The starting design is an antibody Fv modelled against the general stress protein CsbD from Microvirga. Its VH loops lie mainly along the target's helices, while VL meets the end of one helix and the loop beyond it.

Target sequence: MPQIQDDHIFAGRNMREVQAKWDRLSMSDLAQIKTKAALIARVQEQYGLDREVAAQDVEIWNSDRHF

Starting design: VH: EVQLVESGGGLVQPGGSLRLSCAASGFTLSKSWMNWVRQAPGKGLEWVGEIENKKNGYTTHYAESVKGRFTISRDDSKNSLYLQMNSLKTEDTAVYYCARLLQSYRGSGLIRVGFDPWGQGTTVTVSS VL: DIVMTQTPLSLSVTPGQPASISCKSSQSLLNSYGLSLLNWVLQKPGQSPQRLIYEASRRFSGVPDRFSGSGSGTDFTLKISRVEAEDVGVYYCMQTLSLYTFGQGTKLEIK

A model of the two together, with the target as the first chain:
């Protein structure tokens, strides 16, 4: 089953909390990020992380926060 | 299907040595900081030691109770973690778990989030 | 070393009733980002430990919402709003600010 609903990051407009977590992402960056996969890629790029590590970071942070 | 499986536990006399193994599957071991945690019979959890990932040069840290006697190593090509235990004491009797650190990053620093997964454990008995 | 002290060490609860477990650290667990680096870990009878709570109050994925963590700095609490039979086990707090230290554990039983 496709995860279309799971990839709709920031539908609740929690970008301020996301930027507080990943302060290397600007609000302009966050406005362009539409999916969890895109967030992982930007975190990977801005923090110099392997994708697996960046994905782990995003999944843990999101586990209780519900984008 | 991230999984850790410990092996190598057994009965050993005080002063003896034993080597434990931890086989990892479902994730890339070379990117992970890994830990050993033990639990004496009827007692609580006690952290034993940590080994950092390949990127950080495999730096190790140990609990004071085992420092100088235990050595953590890894073979990332075999996706395996090891605990060499020397000069064993009866108080080292425990179930030994390996555990993966969940790593989070802010600014330039790593934050230790917690452990997931834990292995099933392997039992070490140090007895005369 | 940071010492973690749990109270009570044992707790017996009627099913459906709340439970509360306290954990105190000998030093503040706040890091430079204002996060309290405190975990709660559950070990059910005959099982390996499993993750429950991170950063004092955040549930790991799959943890039921009847579990809630609170506190900051040195004083922390785990609450179970309605205890169920599957909640039986030993609960440990663990600090991750300076390597790792576990509390002594709190055994939760059903009466």
């Amino acid at each position: 089953m496709p995860q279309i609903q799971d990839d709709h990051i920031f539908a609740g407009r929690n970008m301020r909390e996301v930027q507080a977590k990943w302060d290397r992402l600007s609000m302009s960056d966050l406005a362009q990020i539409k999916t969890k996969a895109a967030l992982i890629a930007r975190v990977q790029e801005q923090y110099g992380l392997d994708r697996e590590v960046a994905a782990q970071d995003v999944e843990i942070w999101n586990s209780d926060r519900h984008f | 299907e991230v999984q850790l499986v410990e092996s190598g536990g057994g009965l050993v006399q005080p002063g003896g040595s034993l080597r434990l193994s931890c086989a990892a599957s479902g994730f890339t071991l070379s990117k992970s900081w890994m830990n050993w945690v033990r639990q004496a019979p009827g007692k609580g959890l006690e952290w034993v030691g940590e080994i950092e990932n390949k990127k950080n040069g495999y730096t190790t840290h140990y609990a004071e109770s085992v420092k100088g006697r235990f050595t953590i190593s890894r073979d990332d090509s075999k996706n395996s973690l090891y605990l060499q235990m020397n000069s064993l004491k009866t108080e080292d009797t425990a179930v030994y778990y390996c555990a993966r650190l969940l790593q989070s990053y802010r600014g330039s620093g790593l934050i230790r989030v917690g452990f997931d997964p834990w292995g099933q454990g392997t039992t070490v008995t140090v007895s005369s | 070393d940071i010492v973690m002290t749990q109270t009570p060490l044992s707790l017996s609860v009627t099913p459906g009733q709340p439970a509360s477990i306290s954990c105190k650290s000998s030093q503040s667990l706040l890091n430079s980002y204002g996060l309290s680096l405190l975990n709660w870990v559950l070990q059910k009878p005959g099982q390996s430990p499993q993750r429950l709570i991170y950063e004092a109050s955040r549930r790991f994925s799959g943890v039921p919402d009847r579990f809630s963590g609170s506190g900051s700095g040195t004083d922390f609490t785990l609450k179970i709003s309605r205890v169920e039979a599957e909640d039986v086990g030993v609960y440990y707090c663990m600090q991750t600010l300076s390597l790792y230290t576990f509390g002594q554990g709190t055994k939760l039983e059903i009466k």

Numbering is sequential along each chain; binder residues carry VH or VL, and unprefixed residues are the target's. All structures and binding effects here are computed, and only experiments could confirm them.

CDR-H3 occupies the middle of the site, touching K21, R24, L49, V53, Q56, D57 and I60. On one side, VH T28 hydrogen-bonds to E52, VH K31 forms a salt bridge with D50, and VH K55 reaches the backbone of G48. On the other, VL Y54, VL R58 and VL R59 gather around I60, S63, D64 and R65.

## VL Y54L

The framework residue VL Y54 rests against I60 and hydrogen-bonds to its backbone, as well as to S63 and R65. Can leucine take its place?

The mutant is predicted to bind worse, so the start remains the working design. No reliable pose emerges, but leucine's side chain cannot form hydrogen bonds, which is a plausible cause.

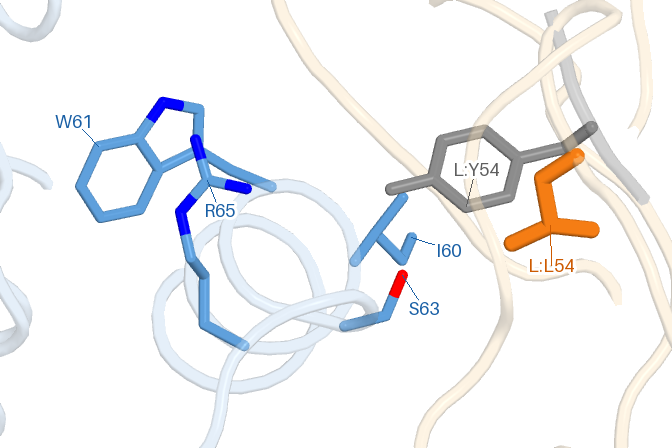
VL Y54L is shown near I60, W61, S63 and R65, with the old side chain gray, the new one orange and target residues blue. Each close-up shows one of several predicted models, with close polar atoms joined by dashes; some don't hold up in repeat predictions, and the text doesn't count them.

## VL F60V

VL F60, in CDR-L2, only grazes S63. What happens when its ring gives way to a small, branched valine?

Predicted binding is worse, and the edit is dropped. The mutant's placement is uncertain, and so faint an original contact does not explain the result.

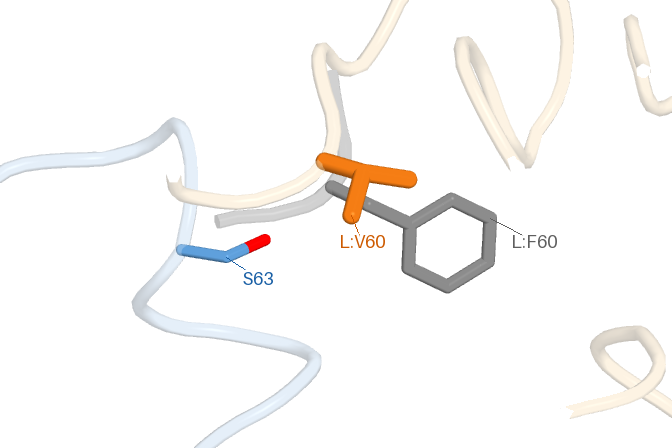
VL F60V is overlaid on the working design's pose beside S63.

## VH G107V

In CDR-H3, VH G107 hydrogen-bonds to R24 through its backbone. How does valine fare here?

This mutant is predicted to bind worse, and glycine stays. There is no dependable structure to inspect, but valine may crowd the site or resist a backbone shape that glycine adopts easily.

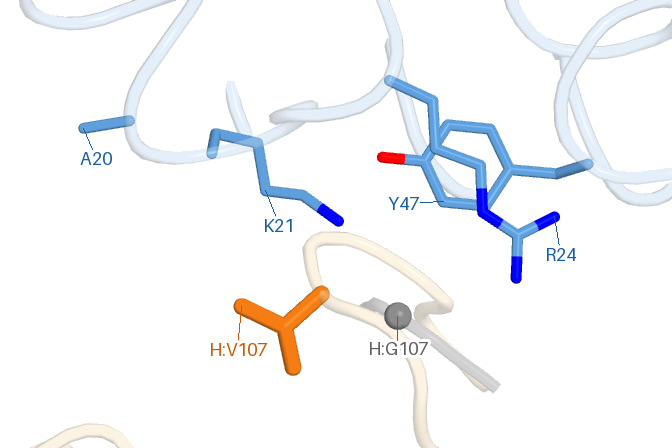
VH G107V is overlaid on the working design's pose near A20, K21, R24 and Y47.

## VL F60Y

Tyrosine adds a hydroxyl to the ring of VL F60, which brushes S63. Does one extra oxygen matter?

The mutant is predicted to bind better and becomes the working design. Tyrosine still only brushes S63, so the contacts leave the gain unexplained. Given the valine result, the position may favor an aromatic ring, with a polar tip suiting its surroundings.

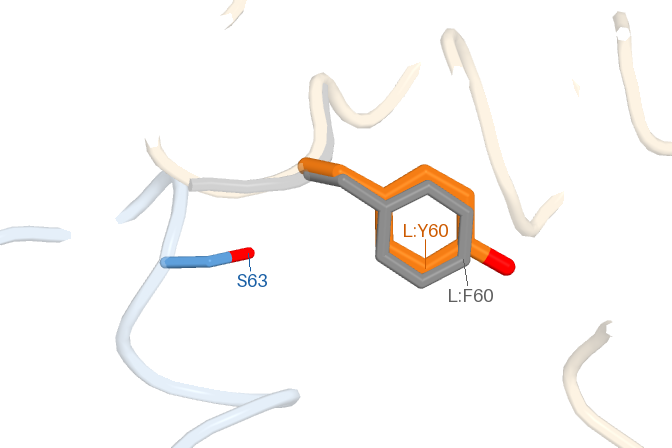
VL F60Y is shown beside S63.

## VH R106Y

VH R106, in CDR-H3, lies against K21, with its positive charge near both K21 and R65. What follows from swapping it for tyrosine?

Better binding is predicted, and the edit is carried forward. Tyrosine keeps the contact with K21, while VL R59 gains a backbone hydrogen bond to D64. A neutral ring probably relieves charge repulsion while still offering a surface for the lysine's hydrocarbon stem.

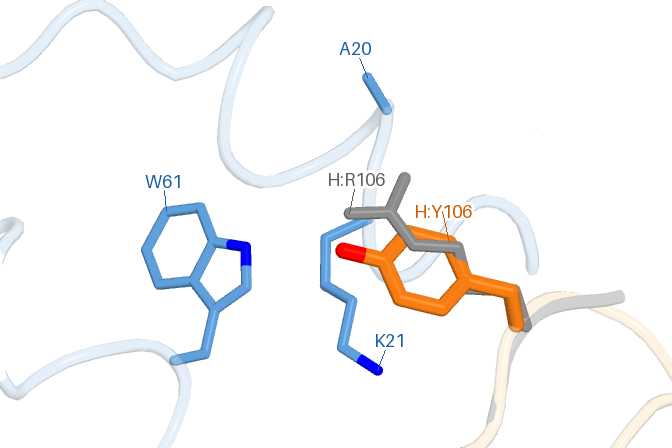
VH R106Y is shown with A20, K21 and W61.

## VH Y105F

Next door, VH Y105 leans on L49 and V53, and its backbone hydrogen-bonds to K21 and D57. What does removing its hydroxyl do?

Predicted binding is about the same, and the working design keeps tyrosine. Phenylalanine makes all the same contacts, suggesting that the ring and backbone do the work.

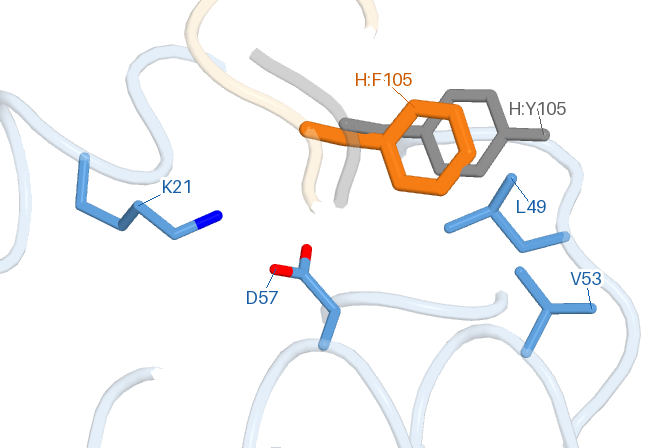
VH Y105F is shown among K21, L49, V53 and D57.

## VL S61L

VL S61, in CDR-L2, makes only glancing contact with S63. How does a larger, hydrophobic leucine compare?

It is predicted to bind worse, so serine stays. Leucine touches S63 just as lightly, leaving no clear cause in the contacts. It may add greasy surface with nowhere to bury it.

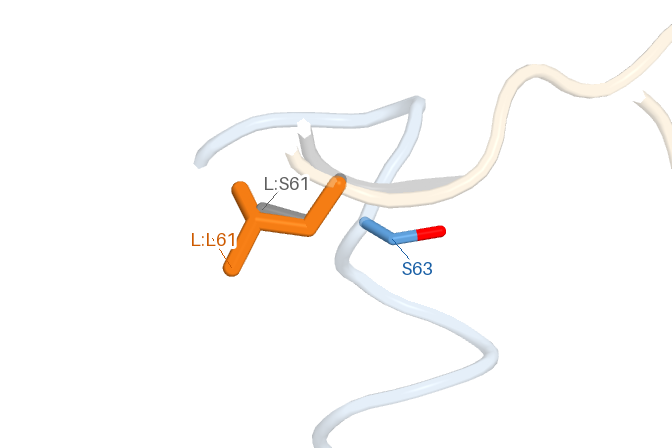
VL S61L is shown next to S63.

## VH S32Y

VH S32, in CDR-H1, has no consistent contact with the target. What happens with a bulky tyrosine in its place?

The mutant is predicted to bind far better and takes over as the working design. VH Y32 hydrogen-bonds to E52 and settles against E52 and Q56. Across the interface, VL Y54 gains a hydrogen bond to the backbone of W61, and VL Y60 now rests on I60. Tyrosine likely spans a gap that serine cannot, reaching two residues one helical turn apart.

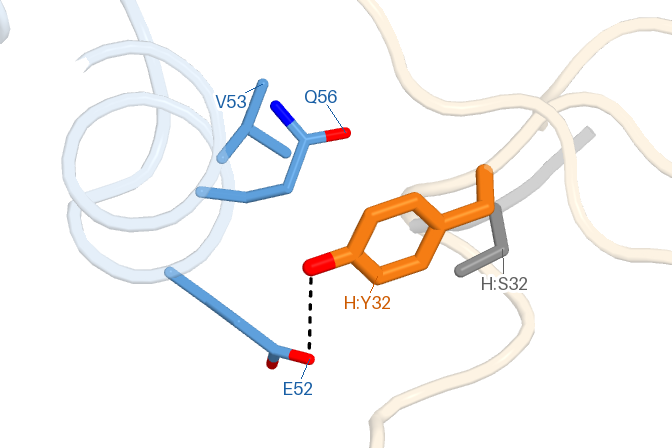
VH S32Y is shown with E52, V53 and Q56.

## VL R59Y

VL R59, in CDR-L2, forms a salt bridge with D64 and backbone hydrogen bonds with S63 and D64. How does trading arginine for tyrosine play out here?

Binding is predicted to be worse, and arginine is retained. The backbone bonds survive, but the salt bridge goes. VH G107 also loses its bond to R24, and VL Y54 its bonds to W61 and R65. Unlike the arginine replaced at VH 106, this one faces an opposite charge, which probably makes it worth keeping.

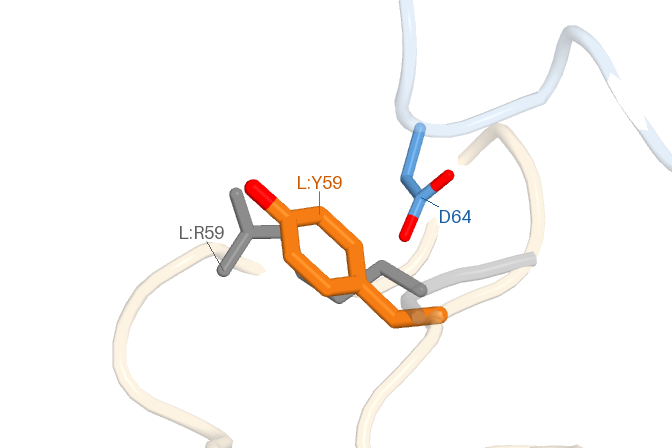
VL R59Y is shown beside D64.

## VH Y105N

The ring of VH Y105 covers L49 and V53 while its backbone holds K21 and D57. Can a smaller, polar asparagine serve?

The mutant is predicted to bind worse and is set aside. Both backbone bonds remain, but the packing against L49 and V53 disappears, as does the bond from VH G107 to R24. Since phenylalanine is tolerated, hydrophobic coverage seems to be what this side chain supplies.

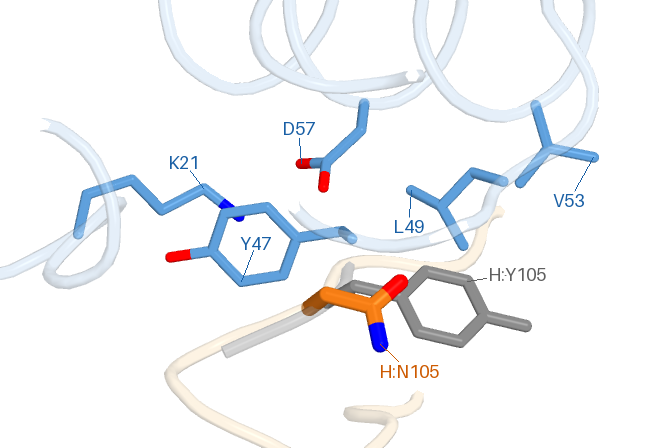
VH Y105N is shown among K21, Y47, L49, V53 and D57.

## VL Y54L in a new background

VL Y54 now hydrogen-bonds to the backbones of I60 and W61 and to S63 and R65, while still resting on I60. How does leucine fare in the current working design?

The prediction is far worse binding, so tyrosine stays. Leucine scarcely reaches I60 and makes none of those bonds. VL R58 picks up a bond to the W61 backbone but stops packing against R65, VL E55 loses a salt bridge with R65, and VL R59 loses its backbone bond to D64. The tyrosine appears to organize the polar contacts around it.

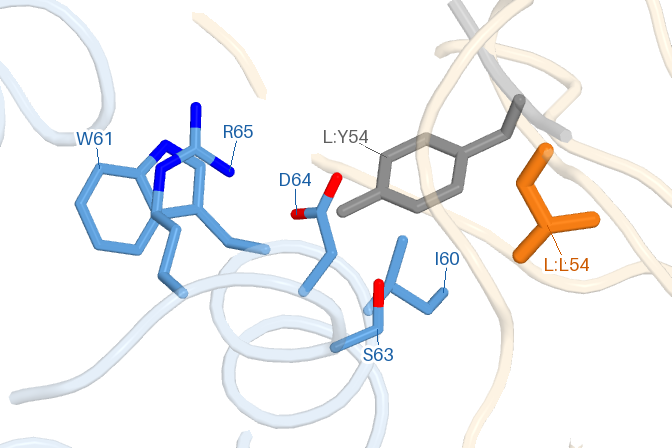
VL Y54L is shown with I60, W61, S63, D64 and R65.

## VH S104M

VH S104, in CDR-H3, hydrogen-bonds to both K21 and D57. What does a long, nonpolar methionine do here?

This mutant is predicted to bind far worse and is not kept. Methionine presses against D57, I60 and W61 but makes neither hydrogen bond. VH Y105 loses its packing with V53, and the backbone bonds from VH G107 to R24 and VL R59 to D64 vanish. The added bulk probably displaces the loop while depriving two charged residues of a polar partner.

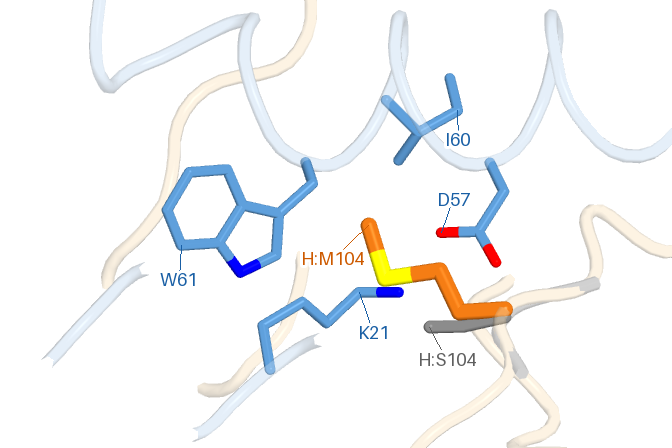
VH S104M is shown among K21, D57, I60 and W61.

## VH S104N

Asparagine is polar and closer to serine in size. Can it stand in for VH S104 between K21 and D57?

It too is predicted to bind far worse, and serine remains. Asparagine bonds to K21 but misses D57. Further away, VL Y54 loses its bonds to W61 and R65, and VL E55 its salt bridge with R65. Polarity alone seems insufficient, and the site likely needs the short reach of serine's hydroxyl.

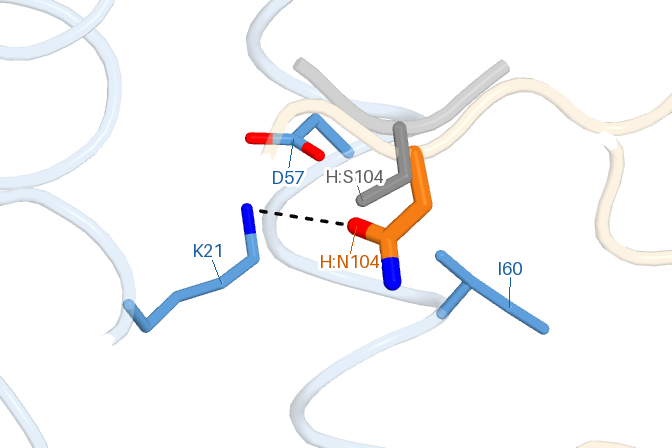
VH S104N is shown with K21, D57 and I60.

## VH Q103S

VH Q103, also in CDR-H3, meets Q56 through a backbone hydrogen bond. Does shortening its side chain to serine make a difference?

Worse binding is predicted, so the edit is left behind. The backbone bond persists, and the contacts offer no explanation.

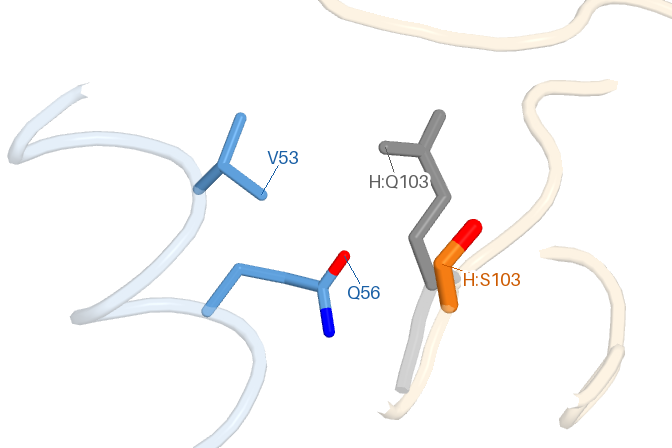
VH Q103S is shown near V53 and Q56.

## VH Q103G

What if VH Q103, with its backbone bond to Q56, becomes glycine and has no side chain at all?

The mutant is predicted to bind worse, and glutamine stays. Again the bond to Q56 is intact. Both results would fit a role for glutamine in supporting the loop's shape, though the contacts do not show this.

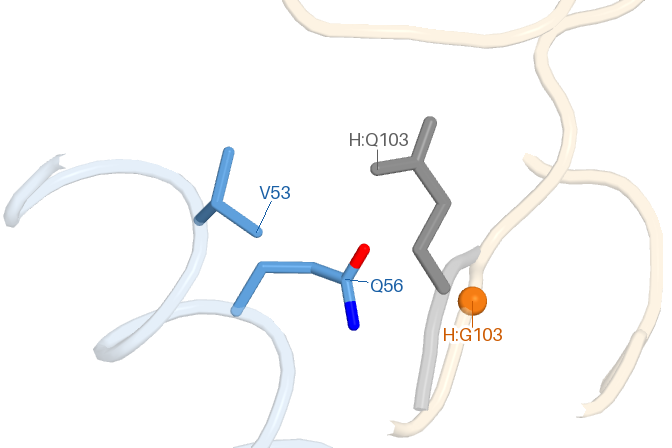
VH Q103G is shown near V53 and Q56.

## VL R58K

VL R58, in CDR-L2, forms salt bridges with E17 and D64 and lies against D64 and the like-charged R65. Is lysine an equivalent positive charge?

With lysine the design is predicted to bind worse, so arginine is kept. Lysine still touches D64 and sits near the charge of R65, but both salt bridges and the packing against R65 are gone. Arginine's broad guanidinium group can probably link two acidic partners where lysine's single amine cannot.

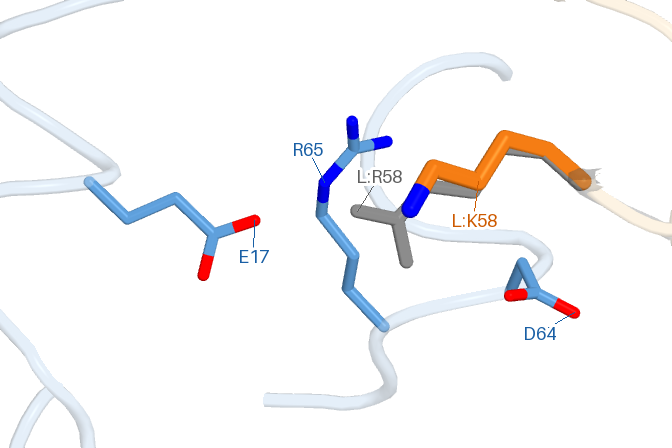
VL R58K is shown with E17, D64 and R65.

## What the target wants

The best design overall carries VH S32Y, VH R106Y and VL F60Y. It is predicted to bind far better than the start, with a confidently modelled interface.

Final design: VH: EVQLVESGGGLVQPGGSLRLSCAASGFTLSKYWMNWVRQAPGKGLEWVGEIENKKNGYTTHYAESVKGRFTISRDDSKNSLYLQMNSLKTEDTAVYYCARLLQSYYGSGLIRVGFDPWGQGTTVTVSS VL: DIVMTQTPLSLSVTPGQPASISCKSSQSLLNSYGLSLLNWVLQKPGQSPQRLIYEASRRYSGVPDRFSGSGSGTDFTLKISRVEAEDVGVYYCMQTLSLYTFGQGTKLEIK

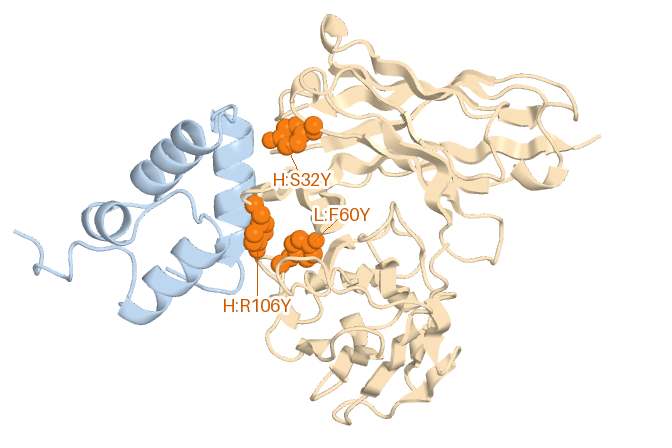
The whole final complex is shown with the target pale blue, the binder pale orange and the side chains that differ from the start as orange spheres.

Along the target's helices, the predictions favor aromatic side chains: tyrosine at VH 32 to reach E52 and Q56, tyrosine or phenylalanine at VH 105 to cover L49 and V53, and a neutral tyrosine at VH 106 beside K21. Among these rings they favor small residues, with serine at VH 104 bridging K21 and D57 and glycine at VH 107 next to R24.

Around I60 through R65, they favor a polar network built on VL Y54, with VL E55 pairing with R65 and arginines at VL 58 and VL 59 facing acidic partners. Glutamine at VH 103, tyrosine at VL 60 and serine at VL 61 are also preferred, for less evident reasons.

The largest predicted penalties come from enlarging VH S104 or replacing VL Y54 with leucine. The predictions also discourage a positive charge beside K21 and edits that give up the salt bridges to D64, even one as conservative as arginine to lysine.